# Nanobody Design Notebook: Cystatin Domain-Containing Protein from Rhododendron

Target, a cystatin domain-containing protein from Rhododendron: MQGFDVGDIPGYVFVPVRPFVLYCRESLERIEGYAKFALDDYNKRNNTTYQIVKALKANVDVRTYYITFQVKDMAGSGSGSPTLNFQAKVETFQGQETVLFVAPEP

Starting nanobody, numbered sequentially along the chain shown: QVQLQESGGGLVQAGGSLRLSCAASGSISSFSIWTWYRQAPGKQREWVATMFGSGLTLYASSVEGRFTLSRDNAKNTVYLQMNSLKPEDTAVYYCNLYQRSENYWGQGTQVTVSS

Backbone model:
């Protein structure tokens, strides 16, 4: 998906996609909020119970965030549920968040 | 470390109301995210409602207009006001707190709505 790897889209961006700083506590918590929002949308639409673990990578293009994050499946309450990565594209506009895309990372 | 304690569940007739509470002990981030889930017997866990650190709230379509989230920051407590309850709302309700890349869960509180 465009924007999840800044090398994937440099020839097509009107506003450069830039790495979003995740090692700052406030930035990380903000990005994880967007990821959780996208994940709740995915779970509702797909009748799944994935739980966010942590954000791994984020890039931003003006108001659009490209977030790679780790989740785990909570549907089975057994121990040892494997983690997997998700990607989400979340647009923020006038205090609203819109999930443009959310799915497991290929 | 954060520990969560849910309360307020019980038996109520259809059309009635209950208020669930989820109280947290420990240090709570201003970016903390509070989520209610529910699970009925034989069903998958279902997202009910989320409150973000900003105060933004989201509700599942099945409960929107009937359930309301609120928060008391001084008590580190989130409330789920459940009105116009239906038998379909019968479930164990779980509180989740997500902050600083960690998830914390309560033990659940039973809500039973009789017809």
């Amino acid at each position: 998906m465009q924007g999840f790897d800044v090398g994937d889209i440099p020839g097509y961006v009107f506003v450069p996609v830039r790495p979003f700083v995740l090692y700052c506590r406030e930035s990380l918590e903000r990005i994880e909020g967007y990821a959780k929002f996208a994940l709740d949308d995915y779970n509702k639409r797909n009748n799944t119970t994935y739980q966010i673990v942590k954000a791994l990578k984020a890039n931003v293009d003006v108001r659009t965030y490209y977030i790679t994050f780790q989740v785990k499946d909570m549907a089975g309450s057994g121990s040892g549920s494997p983690t997997l990565n998700f990607q989400a594209k979340v647009e923020t506009f006038q205090g609203q968040e819109t999930v443009l895309f959310v799915a497991p990372e290929p | 470390q954060v520990q969560l304690q849910e309360s307020g569940g019980g038996l109520v007739q259809a059309g009635g109301s209950l208020r669930l509470s989820c109280a947290a002990s420990g240090s709570i981030s201003s970016f903390s995210i509070w989520t209610w889930y529910r699970q009925a017997p034989g069903k998958q866990r279902e997202w009910v409602a989320t409150m973000f650190g900003s105060g933004l709230t989201l509700y599942a379509s099945s409960v929107e207009g009937r359930f309301t989230l609120s928060r008391d920051n001084a008590k580190n407590t989130v409330y789920l006001q459940m009105n116009s309850l239906k038998p379909e709302d019968t479930a164990v309700y779980y509180c989740n707190l997500y902050q600083r890349s960690e998830n914390y869960w309560g033990q659940g509180t039973q809500v039973t709505v009789s017809s």

All structures and binding outcomes described here come from computation; none has been measured in a laboratory.

## Step 1: phenylalanine 31 to tyrosine

This mutation sits in CDR1 of the binder and adds a hydroxyl to an aromatic ring. Computed binding goes up, and the mutant becomes the reference. In the starting design, the binder's Phe31 lies against target residues Glu26, Glu29 and Arg30. Tyr31 keeps all of that packing and adds a hydrogen bond to target Glu26. Elsewhere, the binder's Trp47 picks up contacts with target Asn43 and Thr49. A likely reason for the gain is that tyrosine keeps the ring while offering a polar group to an acidic neighbour.

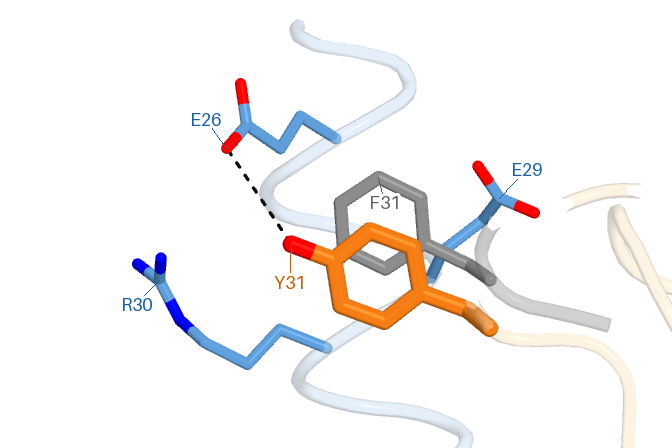
Close-up of phenylalanine 31 to tyrosine, with the old side chain in gray, the new one in orange and target residues Glu26, Glu29 and Arg30 in blue. Dashes in these pictures mark polar contacts in a single prediction; some don't hold up in repeat predictions, and the text doesn't count them.

## Step 2: leucine 58 to lysine

Here a greasy CDR2 side chain is exchanged for a long, positively charged one. Predicted binding is far weaker, so the reference stays as it was. The binder's Leu58 packs on target Phe37 and Asp40. Lys58 still touches Phe37, and its side chain gains hydrogen bonds to target Gln96 and to the backbone of target Glu97. The whole pose shifts, however, and the binder's Thr35 loses its hydrogen bond to target Lys36. The new polar contacts evidently do not pay for the change, perhaps because a charged group is a poor replacement for leucine beside an aromatic residue.

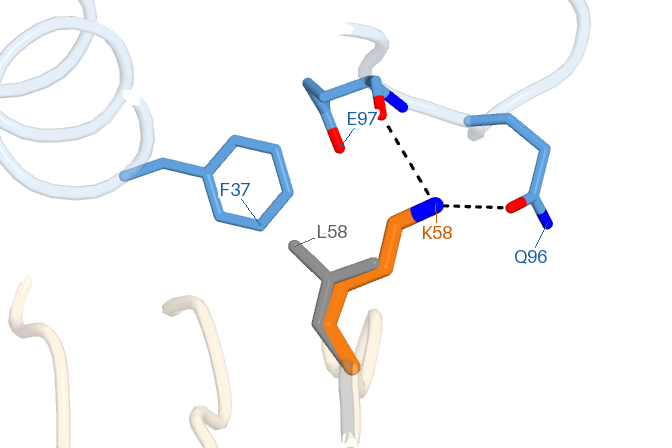
Close-up of leucine 58 to lysine, with the old binder laid onto the new pose and target residues Phe37, Gln96 and Glu97 drawn.

## Step 3: leucine 56 to glycine and tyrosine 98 to asparagine

These two mutations shorten side chains in CDR2 and CDR3 together. The pair is strongly disfavored by the calculation, and the reference is unchanged. Before the change, the binder's Leu56 packs on target Phe37. Its Tyr98 packs on target Glu32, Ile52 and Val53, with side-chain hydrogen bonds to Glu32 and to the backbone of Val53. The model finds no dependable placement for the double mutant, so no replacement contacts can be described. Both mutations remove bulk, which may leave the interface underfilled, but this step cannot say which one matters more.

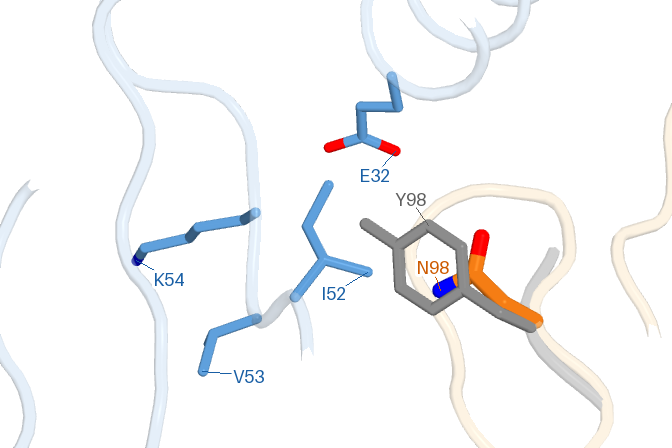
Close-up of tyrosine 98 to asparagine, with the variant laid onto the earlier design's pose and target residues Glu32, Ile52, Val53 and Lys54 drawn.

## Step 4: leucine 56 to lysine

This CDR2 mutation again puts a lysine where a leucine was, two positions before the one in step 2. Predicted affinity is essentially unchanged, and the reference is kept. The binder's Leu56 packs on target Phe37. Lys56 keeps that contact and forms a salt bridge with target Glu97. Meanwhile, the binder's Trp47 loses its contact with target Asn43 and its backbone hydrogen bond to target Thr49. The new charge pairing and the losses around Trp47 may roughly cancel.

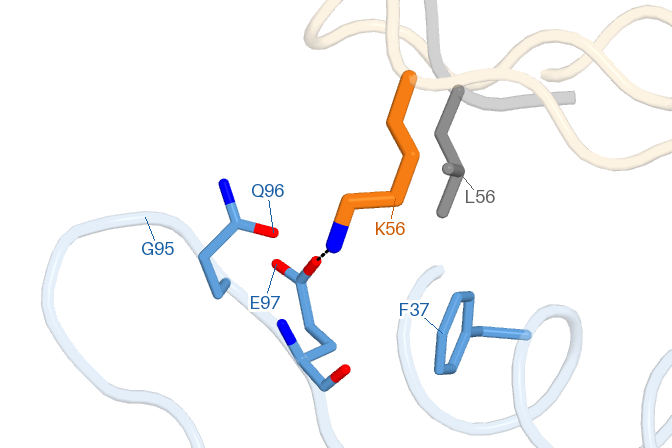
Close-up of leucine 56 to lysine, with target residues Phe37, Gly95, Gln96 and Glu97 drawn.

## Step 5: tyrosine 98 to alanine

This single CDR3 mutation cuts a large aromatic side chain down to a methyl group. The modelled interaction gets far weaker, and the reference remains in place. Tyr98 of the binder had packed on target Glu32, Ile52 and Val53 while hydrogen bonding to Glu32 and to the backbone of Val53. With Ala98, the model no longer settles on a trustworthy arrangement. Alanine can supply neither the ring nor the side-chain hydrogen bonds, which probably explains the drop. Because nothing else changes, this result shows that position 98 matters on its own.

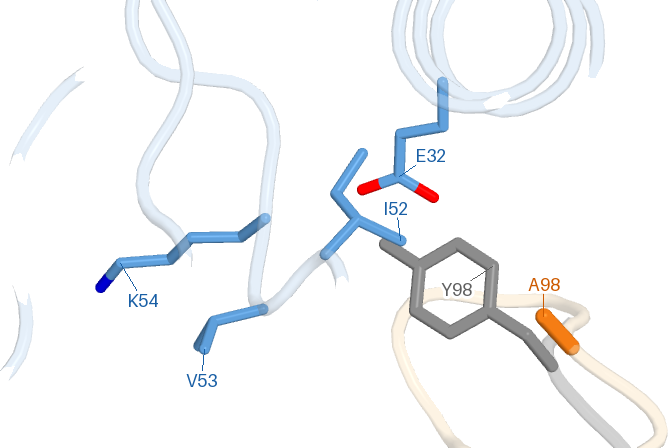
Close-up of tyrosine 98 to alanine, with the variant laid onto the earlier design's pose and target residues Glu32, Ile52, Val53 and Lys54 drawn.

## Step 6: leucine 58 to tryptophan and asparagine 96 to aspartate

One mutation enlarges a CDR2 side chain, while the other gives a CDR3 side chain a negative charge. Computed binding goes down for the pair, and the reference does not change. The binder's Leu58 packs on target Phe37 and Asp40; Trp58 keeps both contacts and reaches target Asp41. Asn96, which had hardly met target Gln51, becomes an aspartate that hydrogen bonds to it. Against these local gains, the binder's Trp47 loses its contact with target Asn43 and its backbone hydrogen bond to target Thr49, and Arg45 loses its packing on target Met74. The contacts do not settle which mutation is responsible.

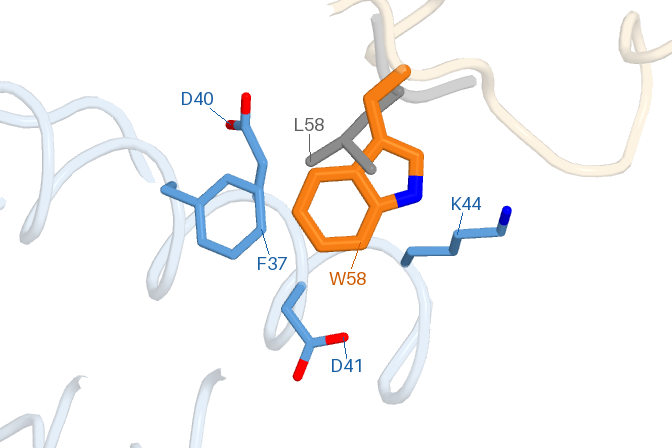
Close-up of leucine 58 to tryptophan, with target residues Phe37, Asp40, Asp41 and Lys44 drawn.

## Step 7: phenylalanine 52 to histidine

At this CDR2 position, one aromatic ring replaces another, and the new one is smaller and more polar. Predicted binding is weaker, so the reference stands. Both the binder's Phe52 and its replacement, His52, pack on target Lys36 and Phe37. The visible losses are farther away: the binder's Tyr37 no longer packs on target Thr49, and Trp47 gives up its links to target Asn43 and Thr49. The contacts at position 52 itself do not explain the decline.

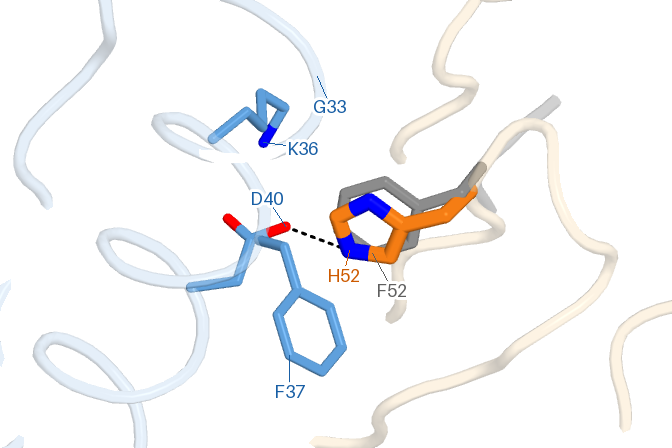
Close-up of phenylalanine 52 to histidine, with target residues Gly33, Lys36, Phe37 and Asp40 drawn.

## Step 8: tyrosine 98 to histidine and arginine 100 to isoleucine

Both mutations fall in CDR3; one swaps aromatic rings, and the other trades a charged side chain for a greasy one. Predicted affinity rises, and this double mutant becomes the new reference. His98 keeps the hydrogen bond to target Glu32 and the packing on target Ile52, but loses the other contacts Tyr98 had made. The binder's Arg100 had formed a salt bridge with target Glu29 while sitting near the like-charged target Arg25. Ile100 still packs on both. Removing that like-charge clash may help, but the two mutations came together and their shares cannot be separated. The binder's Tyr37 also gains packing and a hydrogen bond at target Gln51, plus packing on target Met74.

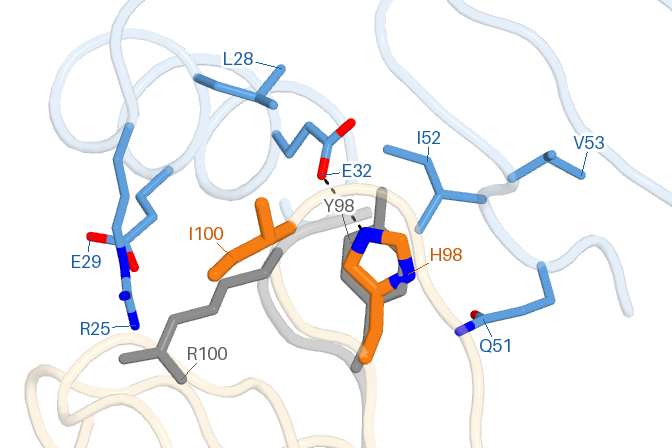
Close-up of tyrosine 98 to histidine and arginine 100 to isoleucine, with target residues Arg25, Leu28, Glu29, Glu32, Gln51, Ile52 and Val53 drawn.

## Step 9: leucine 58 to lysine

The CDR2 mutation from step 2 is now tried on the new reference. Computed binding goes down again, though less steeply than before, and the mutation is not carried forward. The binder's Leu58 packs on target Phe37. Lys58 keeps that packing and adds a side-chain hydrogen bond to the backbone of Phe37. In exchange, the binder's Thr35 loses its hydrogen bond to target Lys36, and Tyr37 loses its contacts with target Gln51. As in step 2, a charged side chain seems a poor substitute for leucine here.

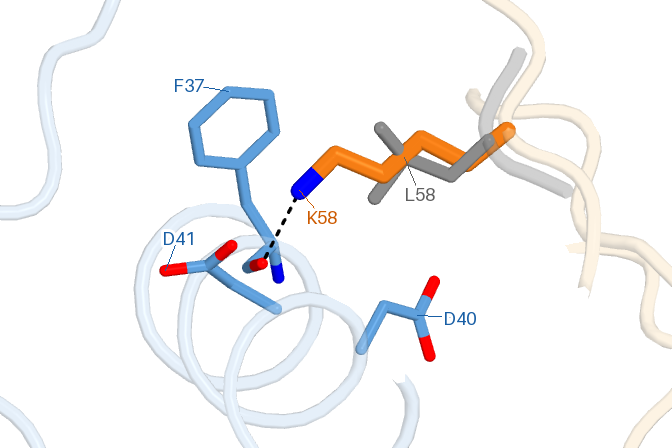
Close-up of leucine 58 to lysine in the newer reference, with target residues Phe37, Asp40 and Asp41 drawn.

## Step 10: tyrosine 31 to aspartate and threonine 35 to glutamate

Two acidic side chains enter CDR1 at once. The combination is heavily disfavored by the calculation, leaving the reference as it was. The binder's Tyr31 packs on target Glu29, and its Thr35 hydrogen bonds to target Lys36. The double mutant gives no pose firm enough to read contacts from. Asp31 would place a negative charge near the negative Glu29, a plausible source of repulsion. Glu35 changed at the same time, so the blame cannot be assigned.

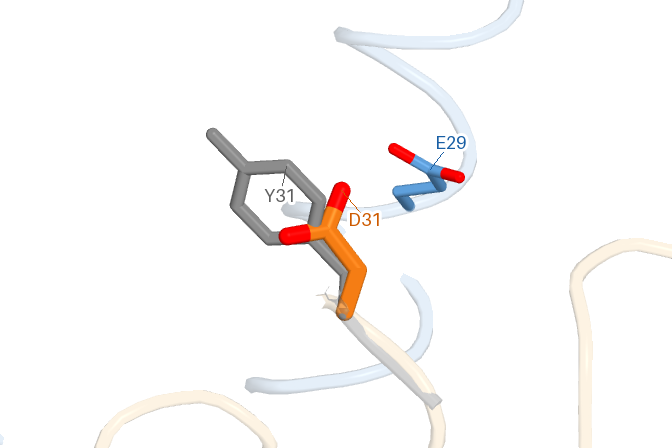
Close-up of tyrosine 31 to aspartate, with the variant laid onto the earlier design's pose and target residue Glu29 drawn.

## Step 11: isoleucine 33 to leucine and serine 101 to alanine

The CDR1 mutation is a subtle reshaping of a greasy side chain; the CDR3 mutation removes a hydroxyl. Predicted binding is far weaker for the pair, and the reference holds. The binder's Ile33 packs on target Lys36. Ser101 hydrogen bonds to target Glu32 through both its side chain and its backbone, and also packs on target Lys54. No reliable pose emerges for the mutant. Losing the serine hydroxyl would cost a hydrogen bond, a possible reason for the fall, though the change at position 33 may contribute.

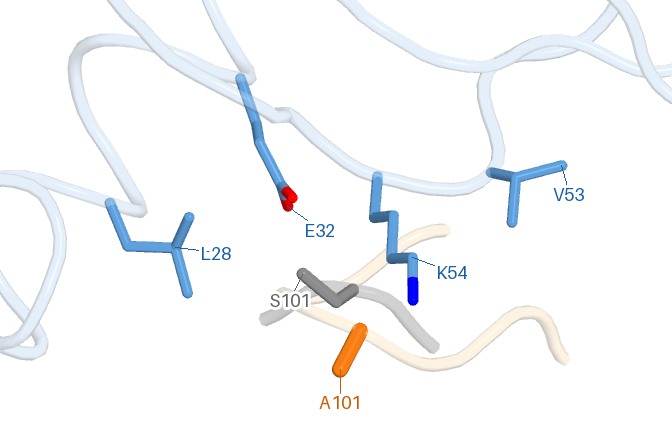
Close-up of serine 101 to alanine, with the variant laid onto the earlier design's pose and target residues Leu28, Glu32, Val53 and Lys54 drawn.

## Step 12: asparagine 96 to glutamine

This CDR3 mutation keeps the same amide group but makes the side chain longer. The modelled interaction gets much weaker, and the reference is retained. In the reference, the binder's Asn96 hydrogen bonds to target Gln51; Gln96 makes only marginal contact with it. The binder's Tyr37 also loses its contacts with target Gln51 and Met74, while Asn103 and Trp105 gain packing on Gln51. The extra length probably spoils the fit, since the chemical group itself is unchanged.

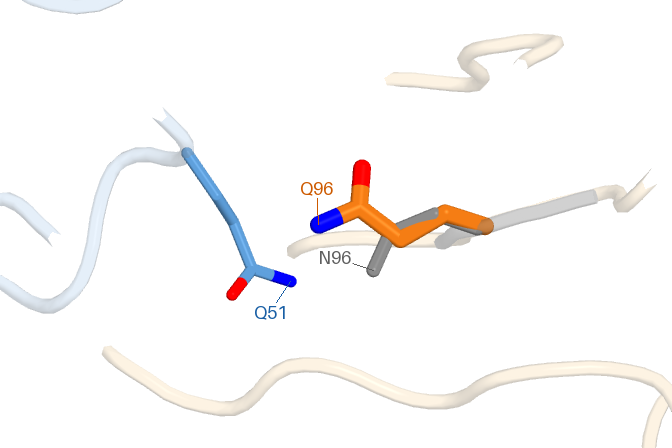
Close-up of asparagine 96 to glutamine, with target residue Gln51 drawn.

## Step 13: serine 29 to glutamate and tyrosine 31 to arginine

In CDR1, one mutation introduces a negative charge and the other a positive one. Predicted affinity falls sharply, so neither is carried forward. The binder's Ser29 hydrogen bonds to target Glu29, and the binder's Tyr31 packs on that same target residue. The model offers no settled pose for the pair. A glutamate at binder position 29 would face a target glutamate, so repulsion is a reasonable suspicion, but the simultaneous loss of the aromatic ring at position 31 keeps the cause open.

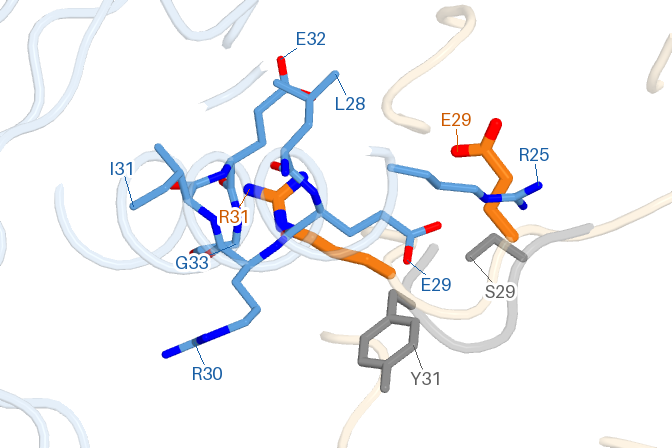
Close-up of serine 29 to glutamate and tyrosine 31 to arginine, with the variant laid onto the earlier design's pose and target residues Arg25, Leu28, Glu29, Arg30, Ile31, Glu32 and Gly33 drawn.

## Step 14: isoleucine 33 to tyrosine and serine 101 to tyrosine

Two bulky aromatic side chains are introduced, one in CDR1 and one in CDR3. Computed binding goes down by a large margin, and the reference is untouched. The binder's Ile33 had packed on target Lys36, while Ser101 had hydrogen bonded to target Glu32 and packed on target Lys54. With both tyrosines present, the model cannot place the binder with confidence. Crowding is a likely reason, but this pair alone does not reveal where it arises.

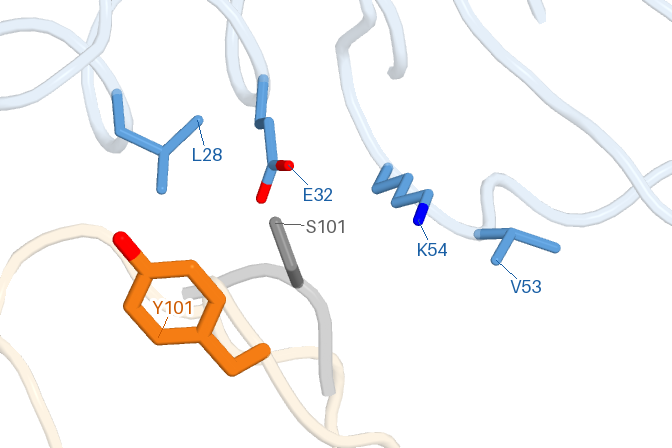
Close-up of serine 101 to tyrosine, with the variant laid onto the earlier design's pose and target residues Leu28, Glu32, Val53 and Lys54 drawn.

## Step 15: phenylalanine 52 to aspartate

This CDR2 mutation replaces a greasy ring with a small, negatively charged side chain. It is strongly disfavored by the calculation, and the reference stays put. The binder's Phe52 packs on target Lys36 and Phe37; for Asp52 there is no convincing pose, and hence no contacts to compare. Target Lys36 might have welcomed a negative charge, yet target Phe37 offers it nothing and acidic target residues such as Asp40 lie nearby. An unfavorable charge is therefore a plausible, unproven reason.

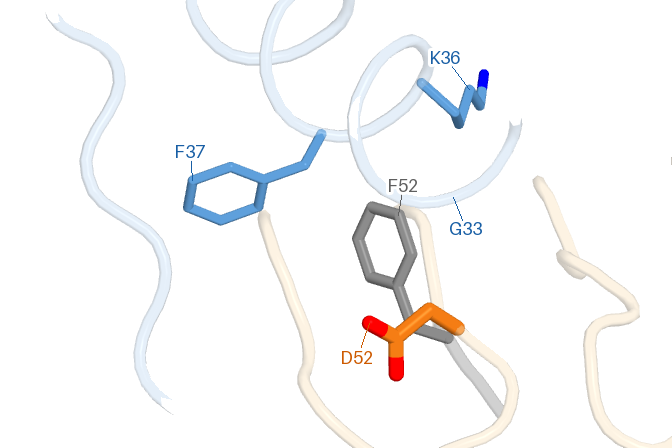
Close-up of phenylalanine 52 to aspartate, with the variant laid onto the earlier design's pose and target residues Gly33, Lys36 and Phe37 drawn.

## Step 16: leucine 56 to lysine

The CDR2 mutation from step 4 returns, this time on the newer reference. Predicted binding is about level once more, and the reference is not replaced. The binder's Lys56 keeps the packing on target Phe37 that Leu56 had, and again forms a salt bridge with target Glu97. The binder's Leu58 also gains contact with target Asp40. The added salt bridge brings no clear predicted benefit, perhaps because it lies at a spot where charge is tolerated but not needed.

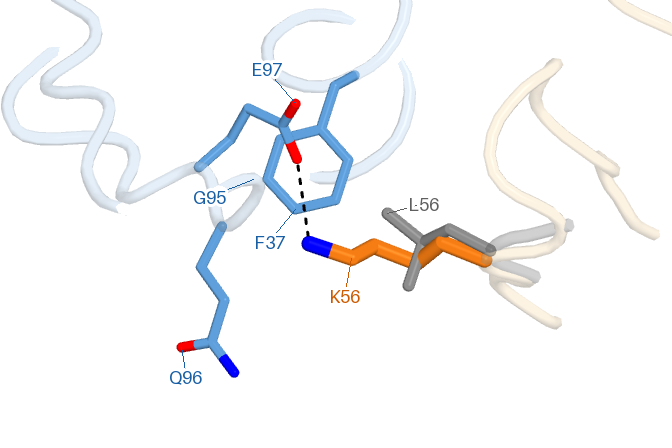
Close-up of leucine 56 to lysine in the newer reference, with target residues Phe37, Gly95, Gln96 and Glu97 drawn.

## Step 17: tyrosine 31 to phenylalanine

This CDR1 mutation reverses step 1, removing the hydroxyl in the newer reference. The calculation sees no real difference, and the reference keeps its tyrosine. Both the binder's Tyr31 and its replacement, Phe31, pack on target Glu29. The hydrogen bond to target Glu26 that appeared in step 1 is already absent from this reference, so the hydroxyl probably has little left to contribute. Its value seems to depend on the surrounding design.

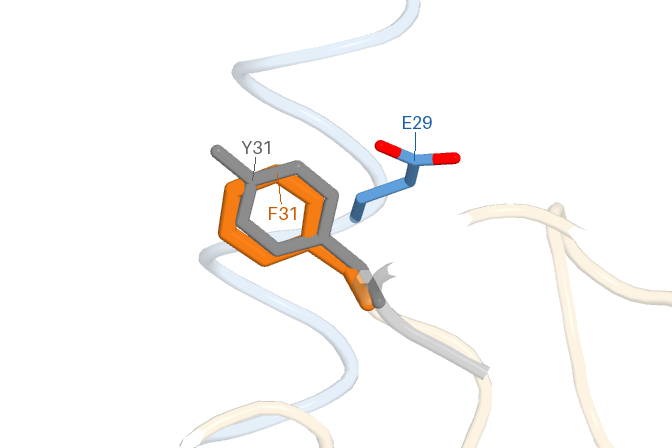
Close-up of tyrosine 31 to phenylalanine, with target residue Glu29 drawn.

## Step 18: serine 101 to tyrosine

Here one of the CDR3 mutations from step 14 is tested alone. Predicted binding is much weaker, and the reference survives. The binder's Ser101 hydrogen bonds to target Glu32 with both side chain and backbone, and packs on target Lys54. Tyr101 retains only the packing on Lys54. Elsewhere, the binder's Tyr59 loses its backbone hydrogen bond to target Lys44. The larger side chain is probably too bulky for this spot, and the result shows that this mutation is damaging even without the change at position 33.

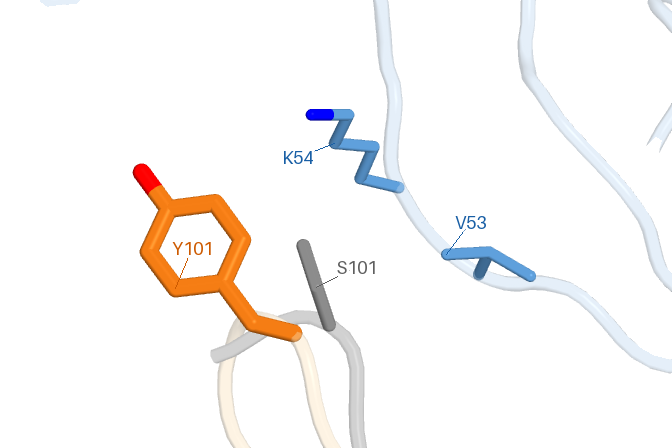
Close-up of serine 101 to tyrosine, with the old binder laid onto the new pose and target residues Val53 and Lys54 drawn.

## Step 19: phenylalanine 52 to asparagine and glutamate 102 to aspartate

The CDR2 mutation exchanges a ring for a small polar side chain, and the CDR3 mutation shortens an acidic one. Predicted affinity is nearly the same, and the reference is not displaced. Asn52 gives up the packing that the binder's Phe52 had on target Lys36 and Phe37, but hydrogen bonds to target Glu97. The binder's Leu56 gains packing on Glu97, and Leu58 gains packing on target Asp40. Glu102 had only a fleeting contact with target Val53, and Asp102 has no lasting one. The new contacts may offset the lost packing, though the pairing prevents a firm verdict on either mutation.

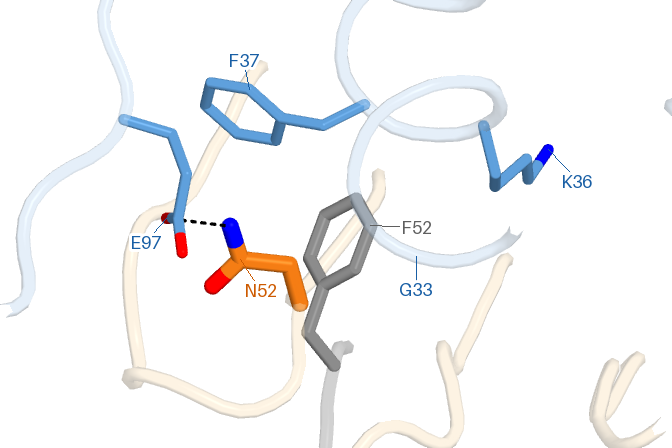
Close-up of phenylalanine 52 to asparagine, with target residues Gly33, Lys36, Phe37 and Glu97 drawn.

## The final design

The best design overall is the one from step 8, carrying Tyr31, His98 and Ile100. Its predicted binding is far stronger than that of the starting nanobody, and its modelled interface is confident.

Final nanobody: QVQLQESGGGLVQAGGSLRLSCAASGSISSYSIWTWYRQAPGKQREWVATMFGSGLTLYASSVEGRFTLSRDNAKNTVYLQMNSLKPEDTAVYYCNLHQISENYWGQGTQVTVSS

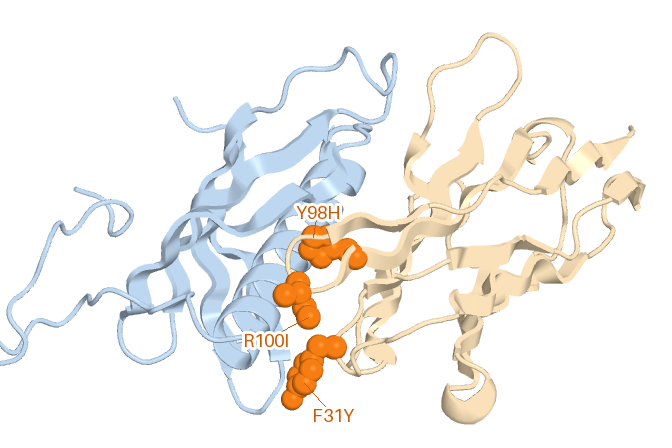
The whole final complex, with the target in pale blue, the binder in pale orange and the side chains that differ from the start as orange spheres.

## What this target wants from a binder

The predictions favor a binder that combines exact polar contacts with greasy packing. In CDR3, position 101 wants a small serine that can hydrogen bond to target Glu32: tyrosine alone is strongly disfavored, and alanine fares badly in a pair. Position 96 wants asparagine, whose hydrogen bond to target Gln51 is lost with the longer glutamine. Position 98 needs a ring that can also hydrogen bond to Glu32. Alanine fails there by itself, while histidine succeeds alongside isoleucine 100, so the credit for that gain remains shared.

Around target Phe37, position 58 favors leucine; lysine weakens predicted binding in both references. Position 56 is more forgiving, accepting leucine or lysine equally. Position 52 suits phenylalanine, with histidine worse and aspartate much worse; asparagine holds level, but only as tested with a second mutation.

In CDR1, position 31 favors an aromatic side chain, either tyrosine or phenylalanine, near target Glu29. Charged replacements there fail, though only in pairs. Serine 29, isoleucine 33 and threonine 35 make useful-looking contacts in the model, but no mutation at them was tested alone.

What to avoid, on these predictions, is added negative charge near the target's acidic residues, extra bulk at position 101, and the assumption that a new hydrogen bond or salt bridge must help. Several mutations gain one without any predicted improvement, because the rest of the interface matters too.